# Side-chain changes in a minibinder against PTS sugar transporter subunit IIB

The target, from the *Thermoactinomyces* PTS sugar transporter subunit IIB, had the sequence: MNHAIRLMIVCSLGASSGALCRKINEAAQKRGLELIAESTSALWWAEQLSRADVVLYEPQISHLKTEMAKIADEEGIPLAMVDPVAFATMSGEKVLDQVLTLIKR

The starting design was a three-helix minibinder of 77 residues: HRHFSPEEFKELRLFFLRRAAKQFMKEMGDHMSEEEKEEFRRHYRALYNAIKNEDQAKEPEERLAEFMNRIIERAAQ

A model of the two together, with the target as the first chain:
């Protein structure tokens, strides 16, 4: 049974990466890949972490990396920074490539 | 799997809020007047207290985010 890959994008306080998530979801659909990208804020992400298969955080909140990494590691969920070039160019394709590399490991 | 209690989730939310606010003041403080810094603190405390008291936090979060985004956008111009 195929289950959609759940990608969580963690944003700066109160922000939304809706546009980036739409680009990622469009890229996944174009490839026929069952993946759903959703954004959440750094405020709420930990409570929602158990629903995710992989977490990427925005470069703007890299100062939270150490604490976020500890929490993600305790849940056994891969965590990385959204590729800064992919983020700056709003490239759903590049983010999707990043995700697929992370979950292959 | 770690199981976080509701109290642990609340403490994590407050932790991440404090860290986000500290970083914002570090990066944007020079782009704000003293009056604007006071406005930021009022928004920050409203959200902090809403989370701490387990009150509705959606509106305070939105107001803080709107304020922060206005300063960030102005600084980027």
């Amino acid at each position: 049974m195929n289950h959609a890959i759940r990608l969580m994008i963690v944003c700066s306080l109160g922000a939304s990466s809706g546009a980036l998530c739409r680009k990622i979801n469009e890229a996944a659909q174009k490839r026929g890949l069952e993946l759903i990208a959703e954004s959440t804020s750094a405020l709420w992400w930990a409570e929602q972490l158990s629903r995710a298969d992989v977490v990427l955080y925005e470069p703007q909140i890299s100062h939270l990396k150490t604490e976020m990494a500890k929490i993600a590691d305790e849940e056994g969920i891969p965590l990385a920074m959204v590729d800064p070039v992919a983020f700056a160019t709003m490239s759903g394709e590049k983010v999707l490539d990043q995700v697929l590399t992370l979950i292959k490991r | 799997h770690r199981h976080f209690s509701p109290e642990e989730f609340k403490e994590l939310r407050l932790f991440f809020l404090r860290r986000a606010a500290k970083q914002f003041m570090k990066e944007m403080g020079d782009h704000m007047s003293e009056e604007e810094k006071e406005e930021f603190r009022r928004h920050y405390r409203a959200l902090y207290n809403a989370i701490k008291n387990e009150d509705q936090a959606k509106e305070p979060e939105e107001r803080l985010a709107e304020f922060m985004n206005r300063i960030i956008e102005r600084a980027a111009q």

The site centred on a hydrophobic surface formed by target Trp45, Leu64, Met68 and Ile71, bordered by the acidic Glu47, Glu67, Glu74 and Glu75. Target loops added Leu13, Gly14, Leu43 and Trp44. The binder's first helix covered the hydrophobic surface, its N-terminal loop met target Glu74 and Glu75, and its other helices touched the target loops.

All structures and effects on binding were computed rather than measured. Each mutant was built from, and compared with, the best design so far, called the incumbent.

## L47F/E61P

Binder Leu47, in the second helix, only grazed target Leu43. Binder Glu61, in the third, hydrogen-bonded to target Ser41 and Trp44 and lay against Leu43 and Trp44. Applied to this binder, L47F/E61P yielded a predicted looser binder and was dropped.

Phe47 made fuller contact with target Leu43, but Pro61 held no lasting contact, and binder Arg13 left Leu43. Losing the glutamate's interactions probably outweighed anything the larger ring offered, although the changes were not separated.

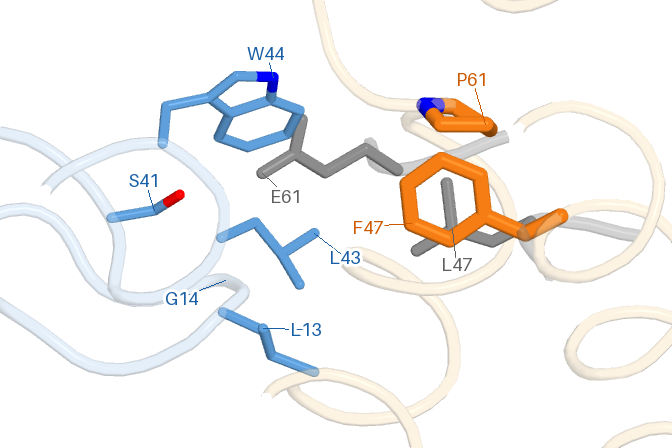
L47F/E61P near target Ser41, Leu43 and Trp44, with old side chains in gray, new ones in orange and target residues in blue. Each close-up shows one of several predicted models, with close polar atoms joined by dashes; the text counts only contacts that most of the models share.

## E34G

Binder Glu34, in the second helix, had no persistent contact with the target. The predicted effect of E34G on binding was about neutral, and the incumbent stayed. Gly34 made no contact either, so the position appeared to lie outside the interface.

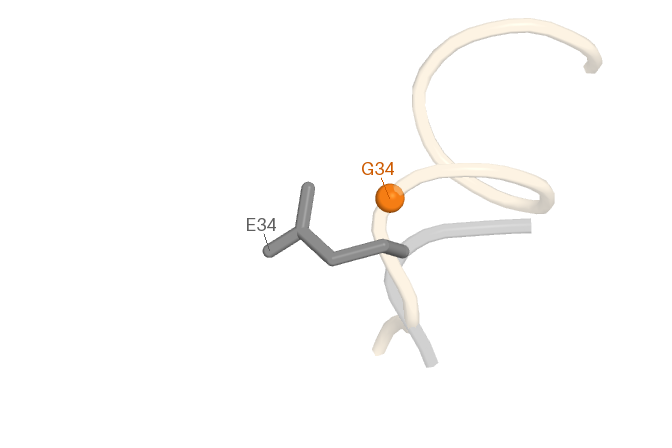
E34G, with no target residue near enough to be drawn.

## I51L

Binder Ile51, also in the second helix, rested against target Leu43. The I51L mutant's predicted affinity increased, and it became the incumbent.

Leu51 lay against target Trp44 instead. Leucine branches farther from the backbone than isoleucine, which may have brought its methyl groups within reach of the indole ring. Binder His1 also engaged target Glu75 more fully, while binder Arg2 lost its salt bridge to target Glu74 and binder Glu61 its hydrogen bond to target Ser41.

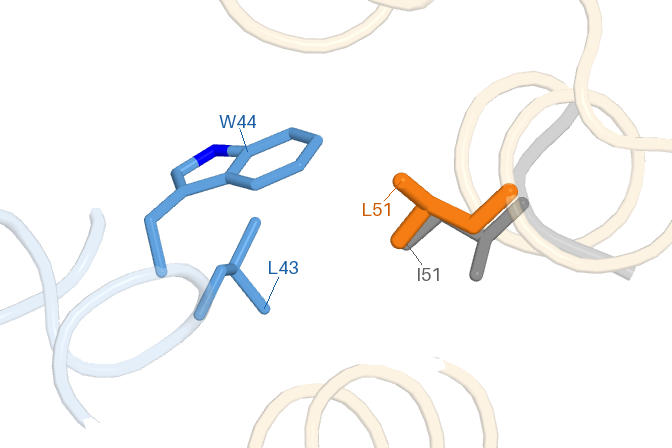
I51L beside target Leu43 and Trp44.

## L17D

In the incumbent, Leu17 of the first helix touched target Leu43. Modelled binding after L17D was far weaker, and the change was discarded. The mutant could not be placed reliably on the target, leaving its contacts unknown. A plausible cause was the cost of burying a carboxylate against a hydrocarbon side chain.

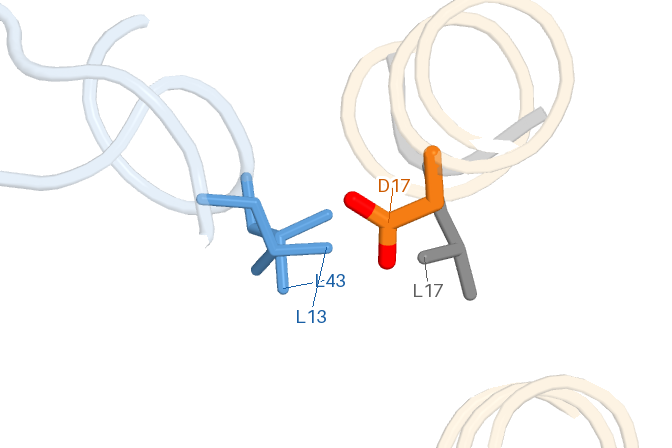
L17D, superimposed on the earlier design's pose, near target Leu13 and Leu43.

## R2K/L47Q

Binder Arg2, in the N-terminal loop, lay against target Glu74, while binder Leu47 skimmed target Leu43. R2K/L47Q yielded a binder expected to grip less firmly than the incumbent, which was retained.

Lys2 kept the contact with target Glu74 and added a hydrogen bond between their backbones, and Gln47 remained marginal. Binder Leu64 lost contact with target Leu13. A polar glutamine may have suited its hydrophobic surroundings poorly, but the local contacts did not explain the decline.

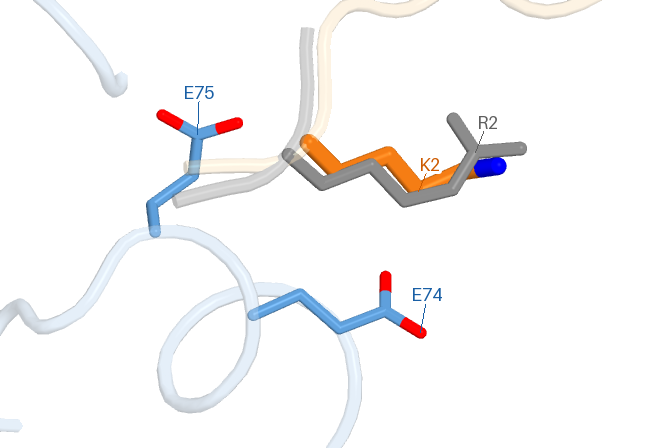
R2K beside target Glu74 and Glu75.

## F4R/I72R

Binder Phe4, in the N-terminal loop, rested on target Ile71 and Glu75, whereas binder Ile72, in the third helix, had no stable partner on the target. F4R/I72R yielded a predicted tighter binder, and both changes were carried forward.

Arg4 formed salt bridges with target Glu74 and Glu75, and Arg72 hydrogen-bonded to the backbone of target Leu13, although binder His1 no longer packed against Glu75. A cation probably suited the acidic edge better than an aromatic ring, but either change could have supplied the gain.

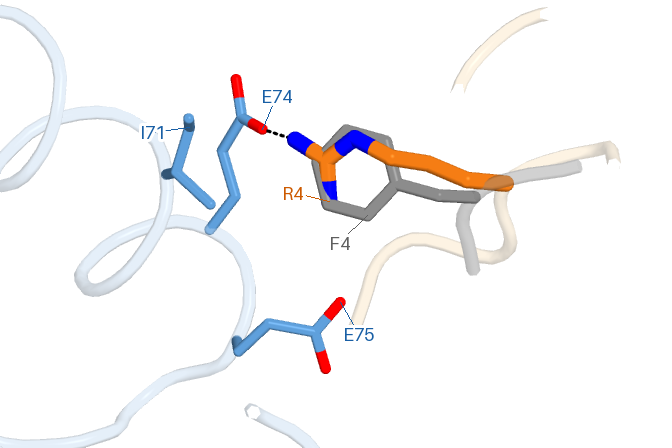
F4R among target Ile71, Glu74 and Glu75.

## F15V/L51V

Binder Phe15, in the first helix, lay against target Glu67, and binder Leu51 now touched both target Leu43 and Trp44. Judged against the incumbent, the computed effect of F15V/L51V was a reduction in binding, so neither change was kept.

Neither valine held contact with the target, presumably because both were too short. New contacts from binder Leu47, Ala57 and Glu61 to target Leu43, Trp44 and Ser41, respectively, apparently did not compensate.

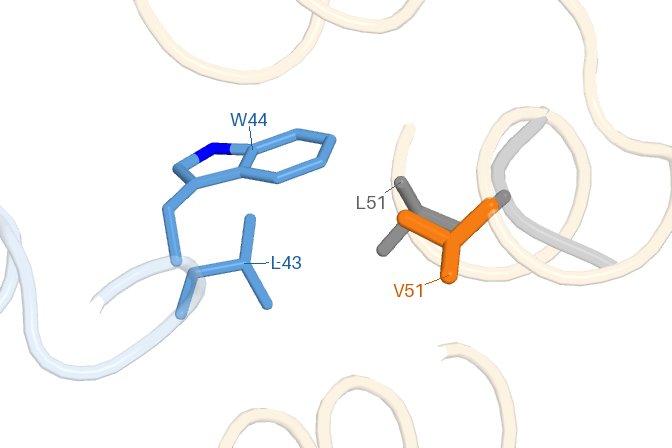
L51V beside target Leu43 and Trp44.

## F16W/A65T

Binder Phe16, in the first helix, sat among target Trp45, Leu64, Glu67, Met68 and Ile71. Binder Ala65, in the third, touched target Gly14. The F16W/A65T mutant's predicted affinity decreased, and it was set aside.

Both larger residues reached farther, Trp16 adding target Ala42 and Leu43, and Thr65 adding target Leu13. However, binder Arg2, Glu61 and Leu64 lost their packing against target Glu74, Leu43 and Leu13, respectively. Extra bulk may therefore have disturbed the fit across the wider interface.

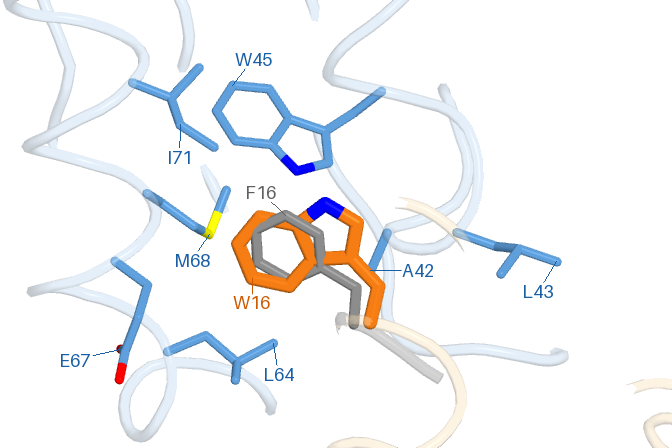
F16W among target Ala42, Leu43, Trp45, Leu64, Glu67, Met68 and Ile71.

## F15L/L64I

Binder Phe15 contacted target Glu67, and binder Leu64, in the third helix, contacted target Leu13. Predicted binding after F15L/L64I was about the same, leaving the incumbent in place.

Leu15 only brushed target Glu67, Ile64 preserved the contact with target Leu13, and binder Arg4 gained one with target Ile71. Small losses and gains may have cancelled.

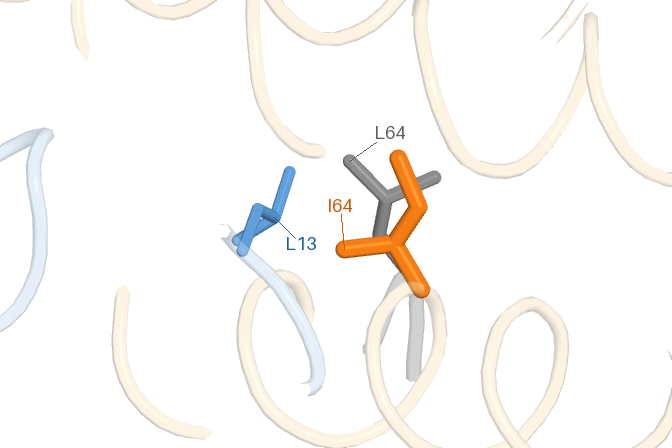
Binder change L64I beside target Leu13.

## F9T/F15Y

Binder Phe9, early in the first helix, covered target Ala46 and Glu47, while Phe15 met target Glu67. F9T/F15Y yielded a binder predicted to grip far less firmly, and it was rejected.

Thr9 touched target Glu47 but no longer Ala46. Tyr15 stayed against target Glu67 and added a hydrogen bond to it. Loss of the ring at position 9 was the likelier cause, though a penalty from the tyrosine could not be excluded.

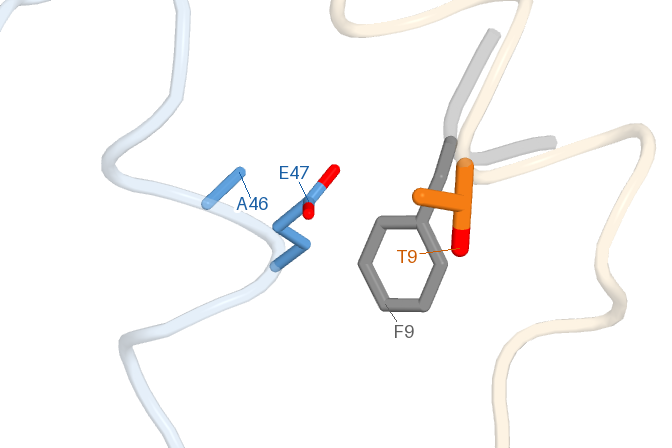
F9T beside target Ala46 and Glu47.

## N69W

Binder Asn69, in the third helix, hydrogen-bonded to the backbone of target Gly14. N69W yielded a binder modelled as roughly equivalent to the incumbent and was not adopted. Trp69 made only glancing contact with Gly14, suggesting that the hydrogen bond was dispensable and that the ring found little to cover.

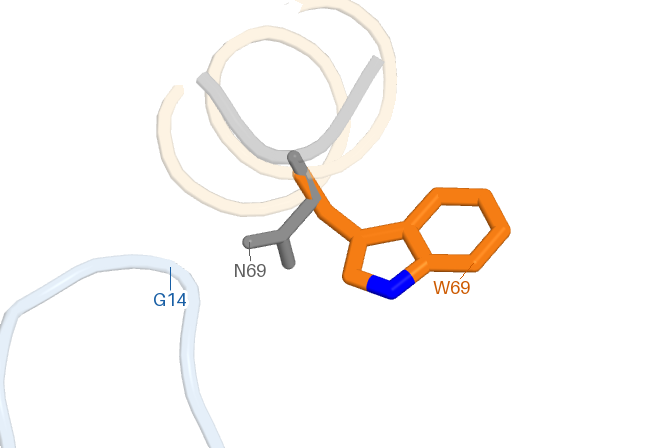
N69W beside target Gly14.

## R72K

Binder Arg72 hydrogen-bonded to the backbone of target Leu13. The predicted effect of R72K was essentially neutral, and arginine was retained. Lys72 merely brushed target Ser12 and Leu13. The hydrogen bond thus seemed to contribute little, although a benefit from positive charge, common to both residues, remained possible.

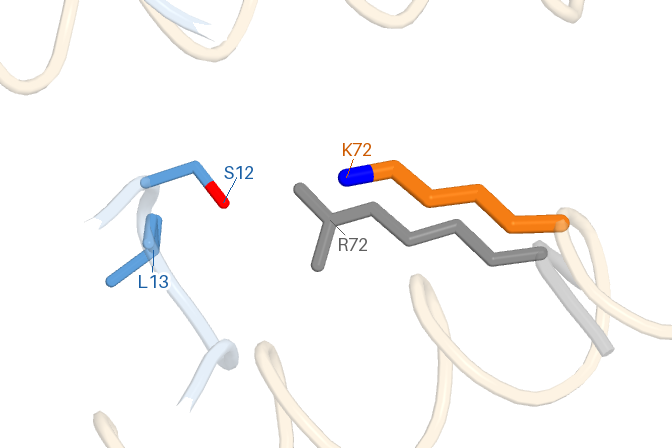
R72K near target Ser12 and Leu13.

## E61H

Binder Glu61 lay against target Leu43 and hydrogen-bonded to Trp44. The E61H mutant's computed affinity decreased, and the incumbent stood.

His61 touched target Trp44 without the hydrogen bond and lost Leu43. Binder Leu51 also lost target Trp44, while binder Phe16 gained target Leu43. The rigid imidazole probably could not reproduce the reach and bonding geometry of glutamate.

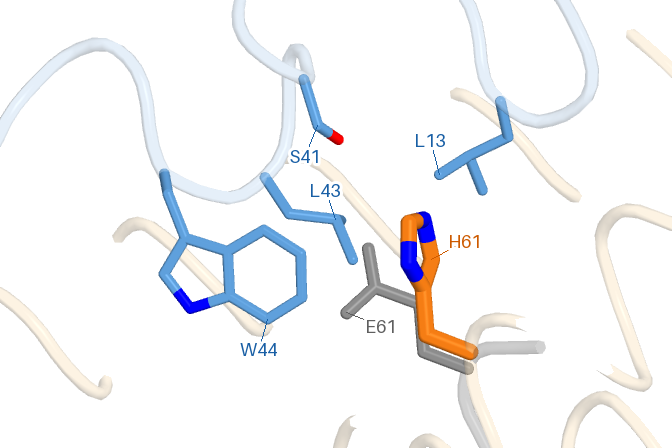
E61H near target Leu13, Ser41, Leu43 and Trp44.

## E61D

E61D shortened the same binder glutamate, the partner of target Leu43 and Trp44, by a methylene group while preserving its charge. Predicted binding was weaker, and glutamate was kept.

Asp61 still hydrogen-bonded to target Trp44 but no longer rested on Leu43, and binder Leu64 lost target Leu13. Side-chain length therefore appeared to matter even when the charge and hydrogen bond survived.

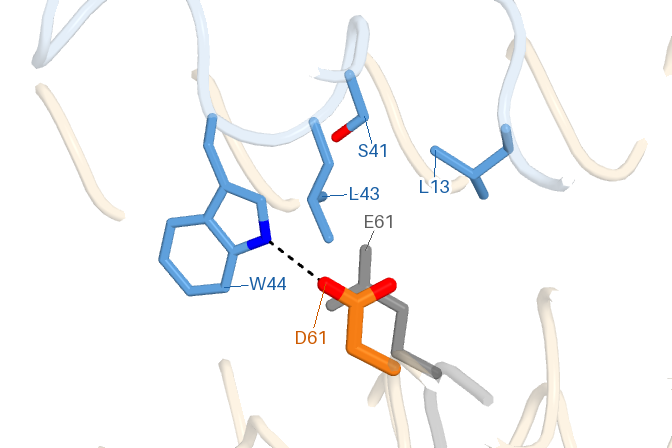
E61D near target Leu13, Ser41, Leu43 and Trp44.

## R4A/L47I

Binder Arg4 formed salt bridges with target Glu74 and Glu75, and binder Leu47 scarcely reached target Leu43. R4A/L47I yielded a binder expected to hold the target far less firmly, and it was discarded.

Ala4 had no lasting contact, and Ile47 remained peripheral. Binder Arg2 lost target Glu74, although binder Glu61 regained its bond to target Ser41. Release of the N-terminal loop from the acidic edge was the simplest explanation, but the branched isoleucine may also have strained its helix.

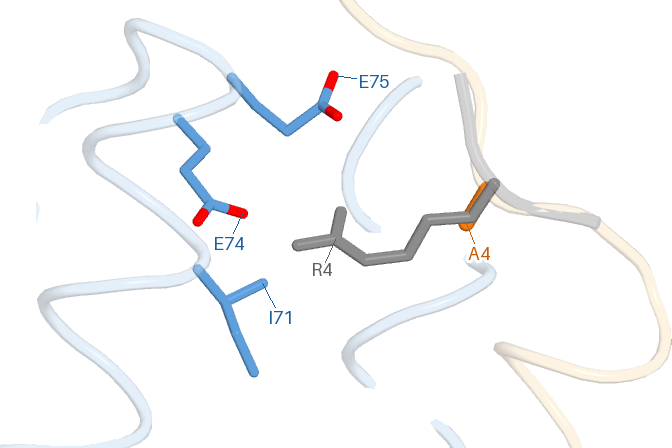
R4A near target Ile71, Glu74 and Glu75.

## R2K

Binder Arg2, which lay against target Glu74, was next changed alone. R2K yielded a binder predicted to be about equivalent to the incumbent and was not carried forward. Lys2 kept the contact, so either long cationic residue seemed adequate. This pointed to L47Q as the liability in R2K/L47Q, although that mutant had a different parent.

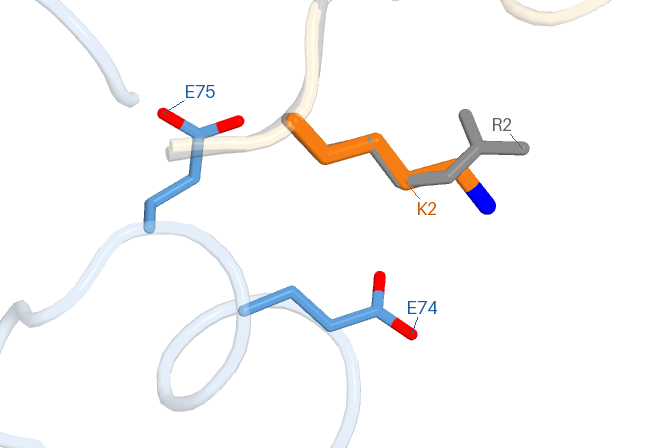
R2K beside target Glu74 and Glu75.

## A20I

Binder Ala20, in the first helix, touched target Leu13. The predicted effect of A20I on binding was an improvement, and this mutant became the incumbent.

Ile20 contacted both target Leu13 and target Leu64, probably filling hydrophobic space that a methyl group had left open. Binder His1 gained a hydrogen bond to target Glu75, and binder Arg4 and Leu47 settled against target Ile71 and Leu43, respectively. In exchange, binder Arg4 lost its salt bridge to target Glu75, and binder Met68 and Asn69 lost their respective links to target Leu13 and Gly14.

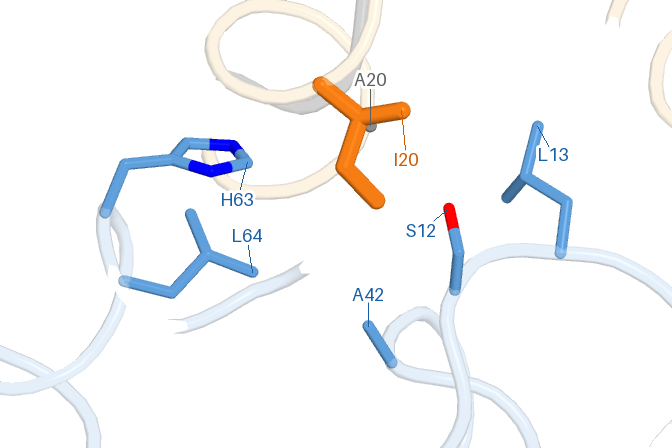
A20I among target Ser12, Leu13, Ala42, His63 and Leu64.

## R4E/E61K

Binder Arg4 now touched target Ile71 and paired with Glu74. Binder Glu61 hydrogen-bonded to target Ser41, Trp44 and the Gly14 backbone, and lay against Gly14 and Leu43. The R4E/E61K mutant's predicted affinity decreased, and both charge reversals were dropped.

Glu4 made no stable contact, consistent with repulsion by the acidic edge. Lys61 touched target Trp44 and bonded to the Leu13 backbone, but lacked the glutamate's hydrogen bonds. Binder His1 lost its bond to target Glu75, and binder Leu47 left target Leu43. Either reversal could have contributed.

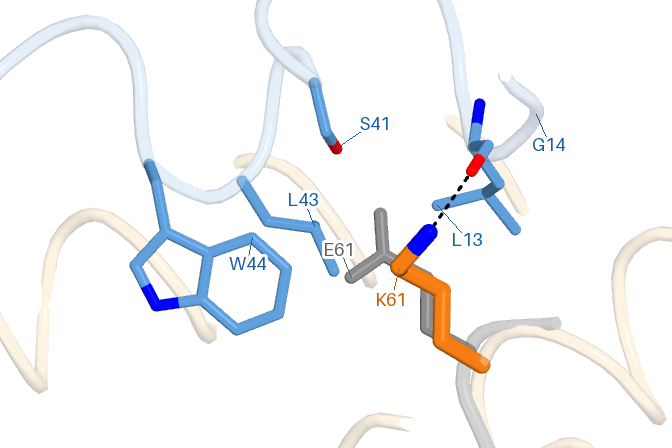
E61K near target Leu13, Gly14, Ser41, Leu43 and Trp44.

## R13M/F16N

Binder Arg13, in the first helix, lay across target Leu43 and Trp44 and formed a salt bridge with Glu47, while binder Phe16 occupied the central hydrophobic surface. Modelled binding after R13M/F16N was far weaker, and the incumbent was retained.

Met13 touched the same target residues without the salt bridge. Asn16 bonded to the backbone of target Ala42 and kept target Leu64, but lost Trp45, Glu67, Met68 and Ile71. Binder Leu51 and Ala57 gained contacts with target Leu43 and Trp44, respectively, probably too little to replace an ion pair and a central aromatic ring.

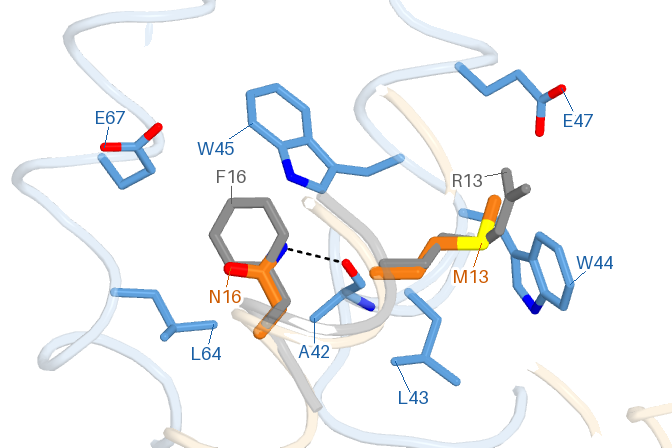
R13M/F16N among target Ala42, Leu43, Trp44, Trp45, Glu47, Leu64 and Glu67.

## F4R/A20I/I51L/I72R

The best design overall combined F4R/A20I/I51L/I72R. It was predicted to bind far better than the starting design, with a confidently modelled interface.

Its sequence was: HRHRSPEEFKELRLFFLRRIAKQFMKEMGDHMSEEEKEEFRRHYRALYNALKNEDQAKEPEERLAEFMNRIRERAAQ

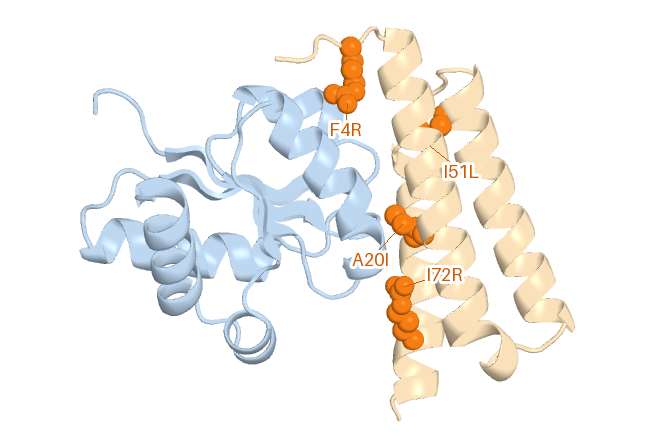
The final complex, with the target in pale blue, the binder in pale orange and the side chains of F4R/A20I/I51L/I72R as orange spheres.

The predictions favored a first helix with closely fitted hydrophobic side chains: Phe16 on the surface around target Trp45, Phe9 over target Ala46, Leu17 near target Leu43, and Ile20 between target Leu13 and Leu64. In the binder's second helix, they favored leucine at position 51, against target Trp44.

Around this core, they favored arginine at binder position 4, facing target Glu74 and Glu75, and retention of Arg13 opposite target Glu47. Position 61 was best served by glutamate, long enough both to rest on target Leu43 and to hydrogen-bond to Trp44. The preferences at positions 4, 9, 13 and 16 rested on paired changes and were less certain, while positions 2, 34, 69 and 72 tolerated the single changes tried.

The predictions disfavored mutants that put polar or charged residues at the hydrophobic contacts, removed the positive charge facing the acidic edge, or shortened side chains until they lost the target. Added bulk was favored where it appeared to fill a gap, as at binder position 20, but extra local contacts alone did not ensure better predicted binding.